Designing a minibinder for the ATP synthase epsilon chain

An arginine on a beta strand, offering both a long aliphatic stem and a charged tip, stands out in this largely hydrophobic site on the ATP synthase epsilon chain of Pseudomonadota. All structures and binding effects described here are computed predictions rather than measurements.

Target sequence: MRLRIVTPLSVVVDQDIDSLRAEDASGSFGILQGHAPFLTALAISIASWRKGEVEGFCALRGGVLTVSGGDSIAIATREAVIGTDLATLDREVLARFRADIDVERTEHVEGMRLQLNALRHMISHLQPRPDSGEFR

Starting binder, 72 residues: SIKEEIKFLKALILDDKKLEKIVKKIAKEKGIKWNKKEIKEAAQYLRLFLMMMLMFLMEALEEEEEEEEEEQ

Predicted starting complex, target first:
């Protein structure tokens, strides 16, 4: 499986993995190869993954996770911090994330709605209604 | 509404074929020729962009709902 974790500024993780553990509002969950298409909002939490005997850890300031193509995992998050010590990530980094939860406000919403409307118009031109006379 | 935009993004983000069609159309309009591998890669970047937008919209919805509770 391919894991990508991105922030608005950079690609933080881009590697092959065997498994991932993450957390959403419903709790902790795991992803293995062949997982069905999936989209969820992530909690302020630590994601962990394995590749062979090697573990990776990343603290996430919320975000969105998707599984696509059966083996592609993408995470978009406001901030990601890679670490090797789970206790330190939990104690220090997650605490900072929770304290900073309001730092980046959503003042960009109107700009994003405009971009989404443009995208909708583009999509409507990609899949026009059948007009070959079959409905006549 | 923010909720309708969120629903739209959730459906689009998981639709590989539609993402690839959008990327192909953009490439054609820009005069860019991408092979199949490049189209799939561009669709992955589009998905990541849309996921970022979804993240911000979901946060905006939560903030809006919190303000309504405080006013009550």
């Amino acid at each position: 499986m391919r894991l990508r974790i991105v922030t608005p500024l950079s690609v933080v993780v881009d590697q092959d993995i065997d498994s991932l553990r993450a957390e959403d509002a419903s709790g902790s969950f795991g992803i293995l190869q062949g997982h069905a298409p999936f989209l969820t909002a992530l909690a302020i939490s630590i994601a962990s993954w394995r590749k062979g005997e090697v573990e990776g850890f990343c603290a996430l300031r919320g975000g969105v996770l998707t599984v696509s193509g059966g083996d592609s995992i993408a995470i978009a998050t406001r901030e990601a911090v890679i670490g090797t010590d789970l206790a330190t990530l939990d104690r220090e980094v997650l605490a900072r994330f929770r304290a900073d939860i309001d730092v980046e406000r959503t003042e960009h919403v109107e700009g994003m709605r405009l971009q989404l409307n443009a995208l909708r118009h583009m999509i409507s031109h990609l899949q026009p209604r059948p007009d070959s006379g079959e409905f006549r | 509404s923010i909720k309708e935009e969120i629903k739209f993004l959730k459906a689009l983000i998981l639709d590989d074929k539609k993402l690839e069609k959008i990327v192909k159309k953009i490439a054609k309009e820009k005069g860019i020729k991408w092979n199949k591998k490049e189209i799939k890669e561009a669709a992955q970047y589009l998905r990541l962009f849309l996921m970022m937008m979804l993240m911000f919209l979901m946060e905006a919805l939560e903030e809006e709902e919190e303000e309504e509770e405080e006013e009550q």

That arginine is target R78. The binder's third helix lies across the target's strands, while its first two helices meet a target helix bearing L116, L119 and I123. Every substitution is in the binder, and each round starts from the running best.

Round 1 tries M55E in the third helix, where methionine rests against target G63, T77 and R78. The substitution is predicted to destabilize the complex severely. No reliable binding pose emerges, suggesting that the nearby arginine cannot compensate for burying a carboxylate in place of a hydrophobic side chain.

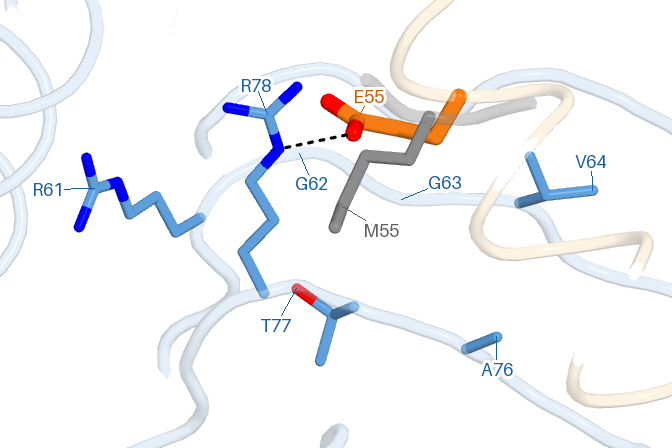
Binder M55E near target G63, T77 and R78, with the old side chain gray, the new one orange and target residues blue. These views use one predicted model apiece and draw its polar contacts as dashes; the text follows the consensus of the predictions, so the two can differ.

Round 2 pairs I2V and K10R in the first helix. The isoleucine grazes target V109, and the lysine lies against target L39. The modelled interaction is essentially unchanged, and neither is kept. The valine brushes target R113 and the arginine only skims L39, so these conservative changes appear tolerated.

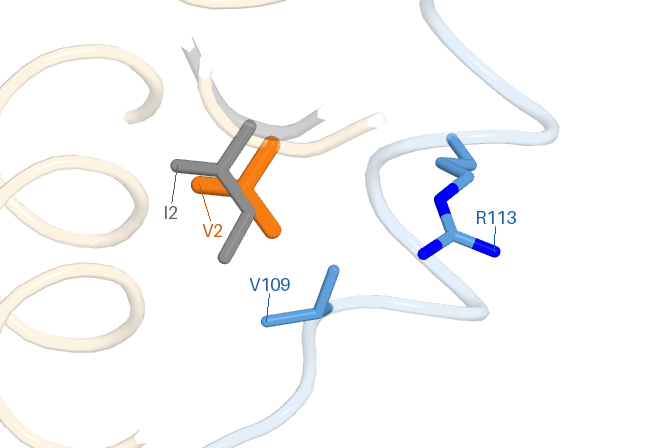
Binder I2V with target V109 and R113.

Round 3 combines K10M, beside target L39, with M51E, whose methionine spans target V64 to T66 and A74 to A76. The modelled interaction gets weaker. The binder shifts, with M10 still on L39 and E51 touching only T66, which it hydrogen bonds, and A74. Lost hydrophobic coverage of the strands is a plausible cause, though neither substitution is tested alone.

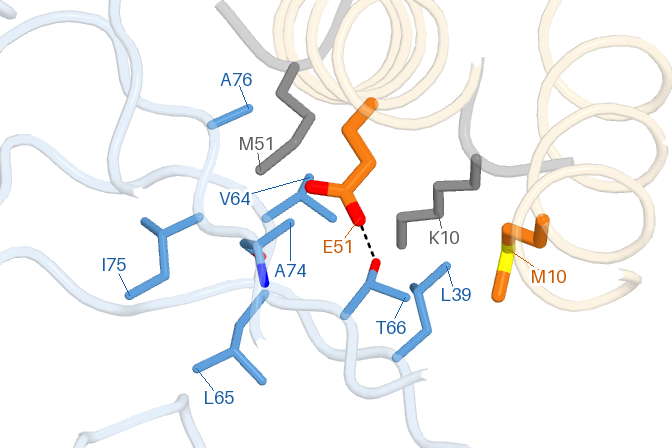
Binder M51E and K10M with target L39, V64, T66 and A74.

Round 4 introduces E5D and L48I. The first-helix glutamate touches target L116 and pairs with R120, while the third-helix leucine sits on target V6. Together they are predicted to stabilize the complex, and both enter the running best. Binder D5 adds a salt bridge to target R113, I48 extends to target R4 and A74, and binder E41 now pairs with R4. Better charge pairing, a closer fit on the strands, or both may contribute.

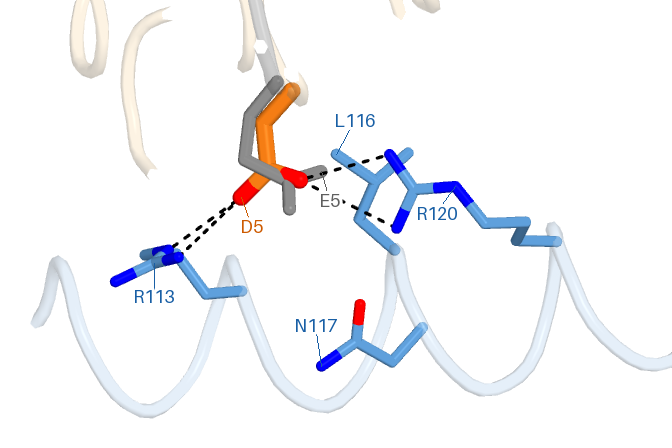
Binder E5D with target R113, L116 and R120.

Round 5 makes I2L and I13R, replacing first-helix isoleucines that contact target R113 and L39, respectively. The modelled interaction gets much weaker, and the binder cannot be placed with confidence. A charge against hydrophobic L39 seems the likelier problem, since position 2 has accepted valine, but the effects are not separated.

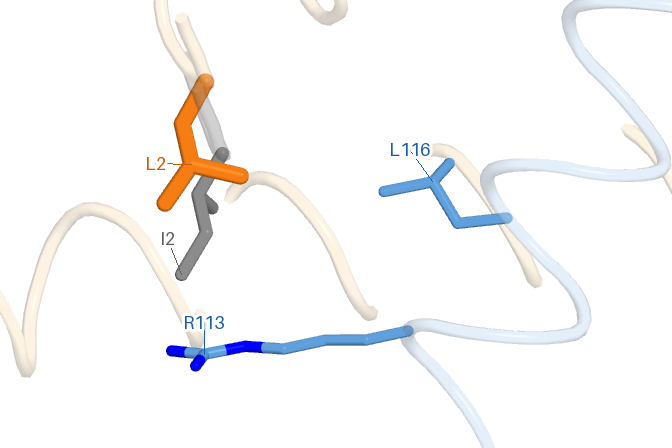
Binder I2L with target R113 and L116.

Round 6 tests L14W and E59Q. The leucine ends the first helix against target L39, and the third-helix glutamate forms a salt bridge with target R78. The pair is predicted to destabilize the complex greatly. The tryptophan finds no lasting contact, and the glutamine offers R78 only a hydrogen bond, so both lost packing and lost charge attraction may matter.

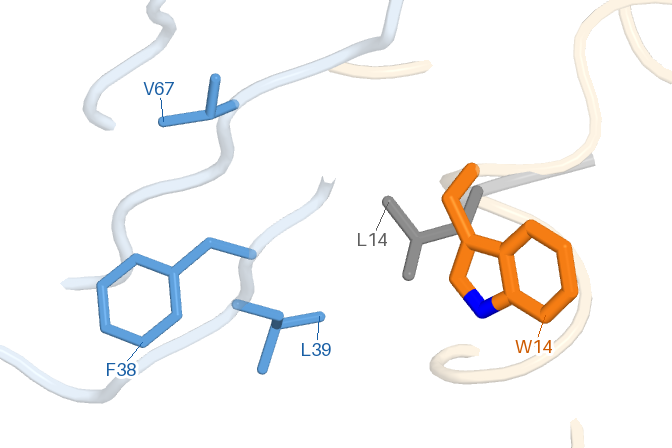
Binder L14W with target F38, L39 and V67.

In round 7, L14M replaces the same leucine on target L39, and K21R changes a second-helix lysine that grazes target L126. The modelled interaction gets stronger, and both are carried forward. Binder M14 reaches target P37, F38 and T66 as well as L39, while R21 only brushes L126 and Q127. The flexible methionine probably fits this patch better, although its share is not isolated.

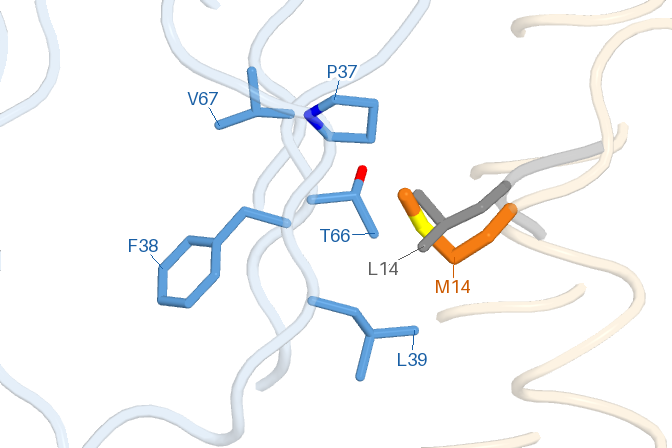
Binder L14M with target P37, F38, L39 and T66.

Round 8 applies R21M, at the fringe of target L126 and Q127, and L54K, whose third-helix leucine lies against target L39 and V64. A large destabilization of the complex is predicted. Although M21 settles on L126, K54 holds no contact and binder I13 loses L39. Lysine's charge is likely a poor match for this hydrophobic cluster.

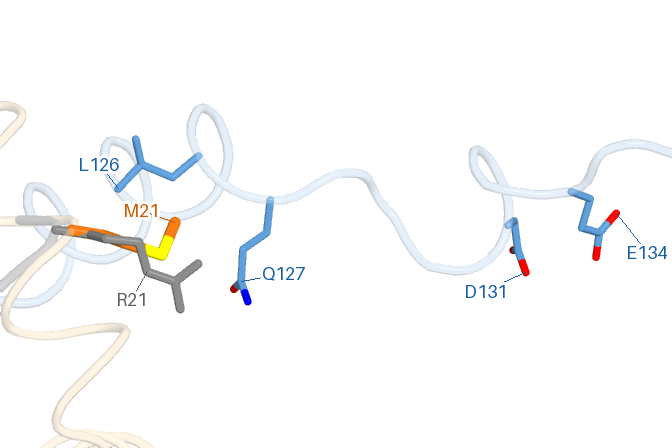
Binder R21M with target L126 and Q127.

Round 9 brings S1W and I22F. The terminal serine hydrogen bonds through its backbone to target R113, and the second-helix isoleucine rests on target I123. Here the modelled interaction gets far weaker. The tryptophan has no stable partner, and the phenylalanine merely skims target L126. Either ring may be too bulky to preserve the original contact.

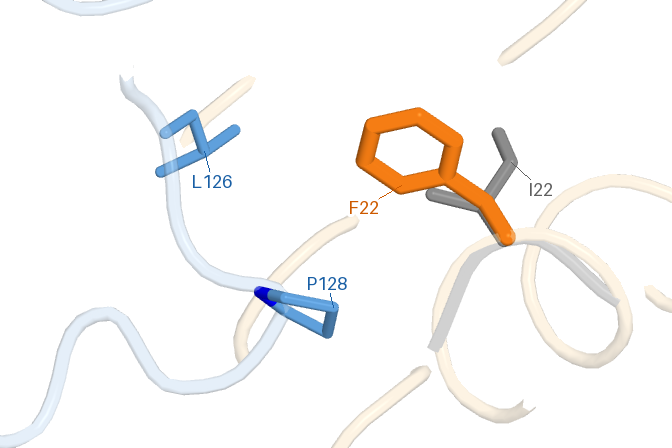
Binder I22F near target L126 and P128, with the old binder overlaid on the new pose.

Round 10 couples K17R, at a second-helix position with no regular target contact, with M53L, whose methionine meets target L116. Predicted stability stays about level, and the running best stands. Binder R17 remains unengaged and L53 touches target M112 instead, apparently trading one hydrophobic contact for another.

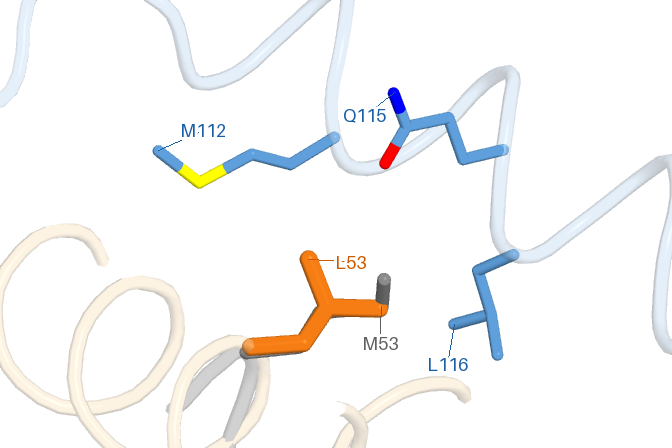
Binder M53L with target M112, Q115 and L116.

Round 11 reverses a charge with D15R, in a loop position that has no persistent target contact. The modelled interaction holds steady, and the substitution is not kept. The arginine also finds no partner, which probably explains the indifference.

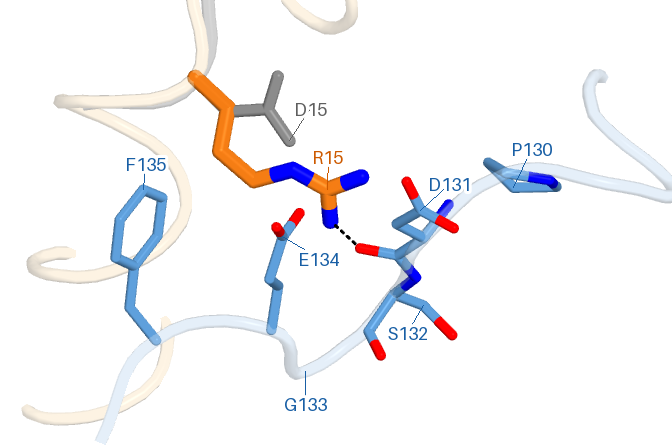
Binder D15R with target D131, E134 and F135.

Round 12 tries K18Y and M52W. The second-helix lysine lightly touches target I123, while the third-helix methionine covers target V6, T7, P8 and A76. These are predicted to destabilize the complex sharply. The tyrosine packs against I123 and hydrogen bonds to the backbone of target Q127, but the tryptophan retains only P8 and A76. It may be too large to sit properly on the strands.

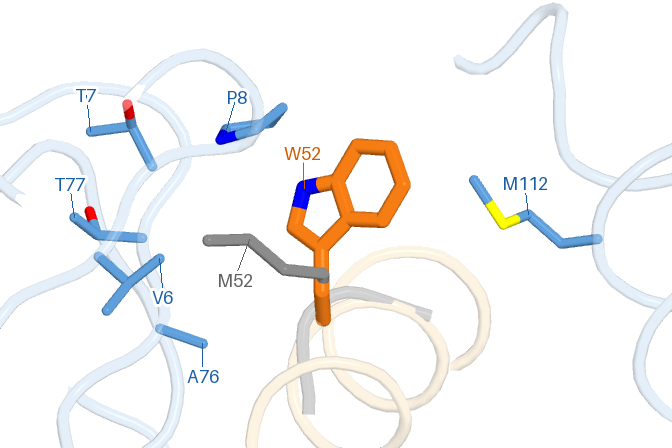
Binder M52W with target V6, T7, P8 and A76.

Round 13 combines D5A with K18R. The aspartate bridges target R113 and R120 and touches L116, and the lysine grazes target I123. The modelled interaction weakens. The pose moves and neither new residue keeps a contact, consistent with the salt bridges helping to position the first helix.

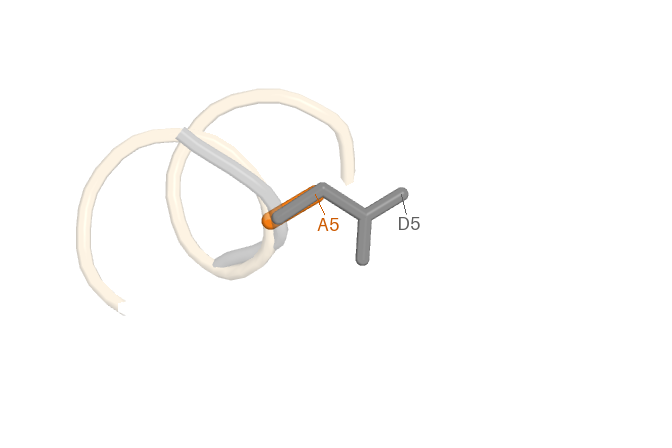
Binder D5A, with the old binder overlaid on the new pose and no target residue close enough to draw.

Round 14 makes S1Y alone, at the serine whose backbone bonds to target R113. It is predicted to destabilize the complex strongly. The tyrosine only brushes R113, and the distant binder I48 loses target R4 and A74. As the tryptophan in round 9 also suggests, a large ring at this terminus may disturb how the binder seats.

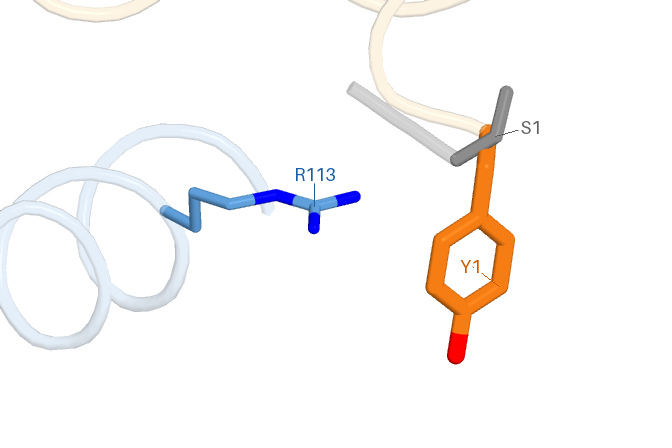
Binder S1Y with target R113.

Round 15 tests R47Y in the third helix, where arginine lies against target S68 and hydrogen bonds to it. The modelled interaction becomes much weaker. The tyrosine instead bonds to target T66 and contacts A74, while binder I48 loses both A74 and R4. The ring may be crowding its neighbor off the strands.

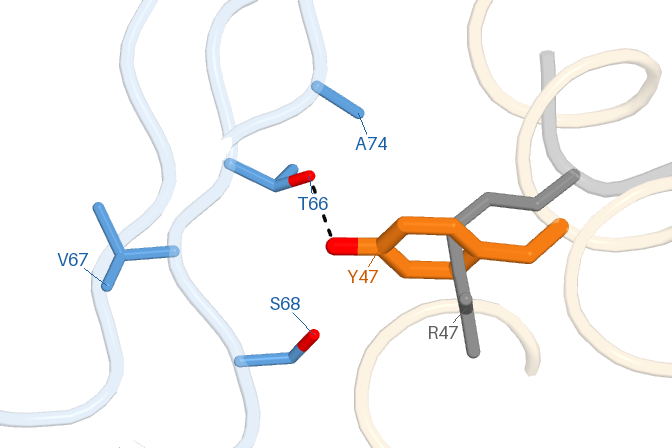
Binder R47Y with target T66, S68 and A74.

Round 16 pairs D5Y, at the aspartate contacting target R113, L116 and R120, with R21I, at the arginine skimming target L126 and Q127. The prediction is a less stable complex. In a shifted pose, Y5 leans on R120 and I21 has no firm contact. As with alanine, losing the negative charge at position 5 is a likely cause, though again a second substitution is present.

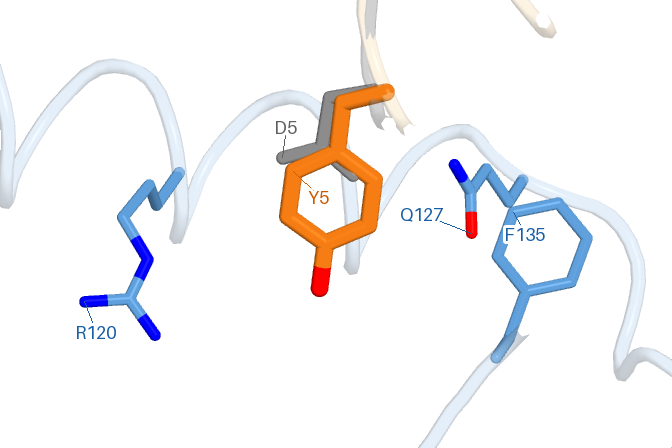
Binder D5Y near target R120, Q127 and F135, with the old binder overlaid on the new pose.

Round 17 introduces M14W and D16Q. The methionine covers target P37, F38, L39 and T66, and the second-helix aspartate just reaches target S68 and G69. The modelled interaction gets far weaker. This time tryptophan does engage P37 to L39, but exchanges T66 for V67 and S68. Binder Q16 is unengaged and R47 loses its hydrogen bond to S68, perhaps because the ring intrudes there.

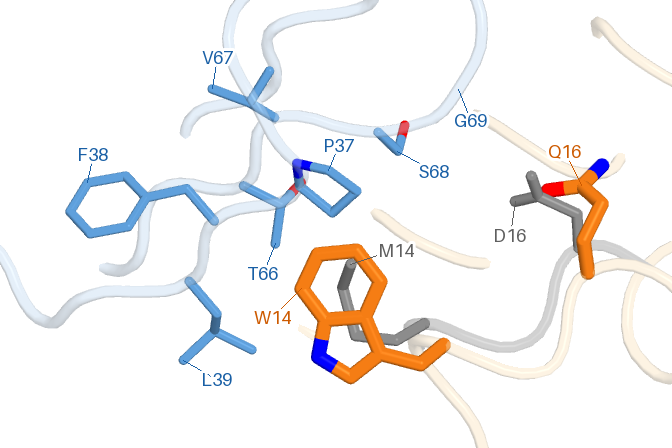
Binder M14W and D16Q with target P37 to L39 and T66 to G69.

Round 18 makes Y45E, at a third-helix tyrosine with no sustained target contact. The substitution is predicted to stabilize the complex and joins the running best. The glutamate has no steady partner either, although binder E63 regains a salt bridge with target R105. Local contacts do not explain the gain, but longer-range attraction to the target's arginines is possible.

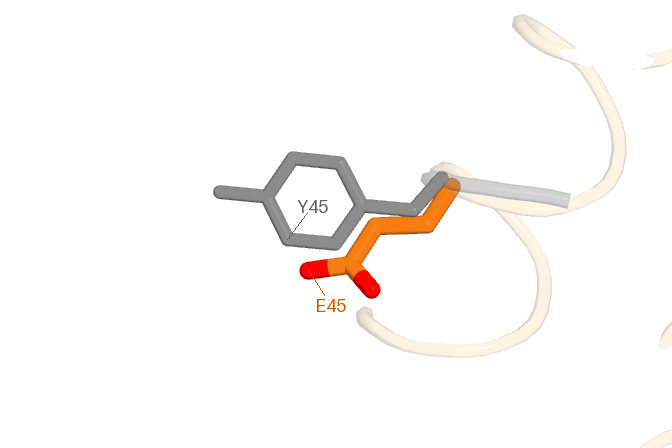
Binder Y45E, with no target residue close enough to draw.

Round 19 combines W34L, at a loop position without regular target contact, and M52F, whose methionine lies on target V6, T7, P8 and A76. The modelled interaction is about as strong as before, and neither is adopted. Binder L34 stays unengaged, while phenylalanine keeps the methionine's partners, suggesting that this patch accommodates a ring smaller than tryptophan's.

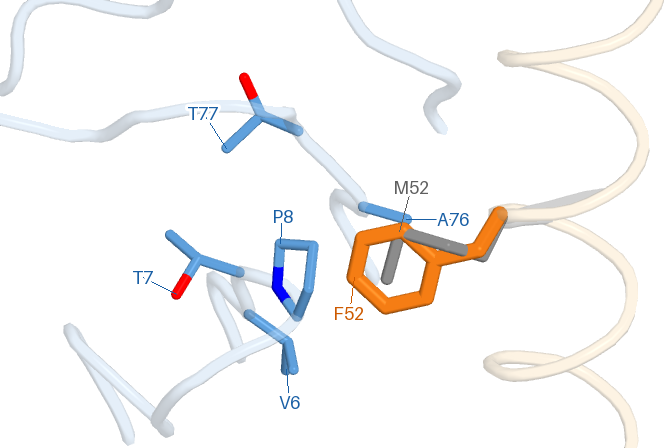
Binder M52F with target V6, T7, P8 and A76.

The best design overall carries E5D, L14M, K21R, Y45E and L48I. Its modelled interaction is far stronger than that of the starting binder, and its interface is predicted with confidence.

Final sequence: SIKEDIKFLKALIMDDKKLERIVKKIAKEKGIKWNKKEIKEAAQELRIFLMMMLMFLMEALEEEEEEEEEEQ

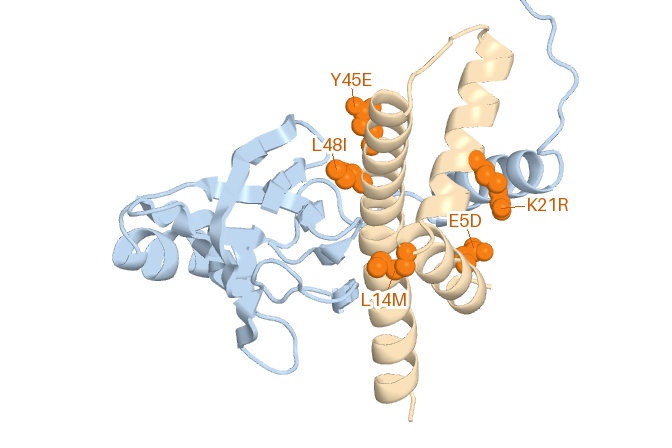
The final complex, with the target pale blue, the binder pale orange and side chains that differ from the start as orange spheres.

The predictions favor a binder that covers the target's strands with flexible or moderately sized hydrophobic side chains. Binder M51, M52, L54 and M55 form this core, with isoleucine at 48 beside it and phenylalanine tolerated at 52. Binder I13 and M14 cover the patch around target L39, while F8, L9, L12, I22 and M53 supply nonpolar contacts to the target helix.

Around that core, the predictions favor acidic residues facing the target's arginines: binder D5 with R113 and R120, E41 with R4, E59 with R78, and E63 with R105. They also favor glutamate over tyrosine at binder position 45, arginine at 47 to bond with target S68, and a small serine at 1. They argue against charge at 55 and tyrosine at 1 or 47. On the less certain evidence of paired substitutions, they also disfavor charge at 13, 51 or 54, tryptophan at 1, 14 or 52, phenylalanine at 22, and loss of the acid at 5 or 59.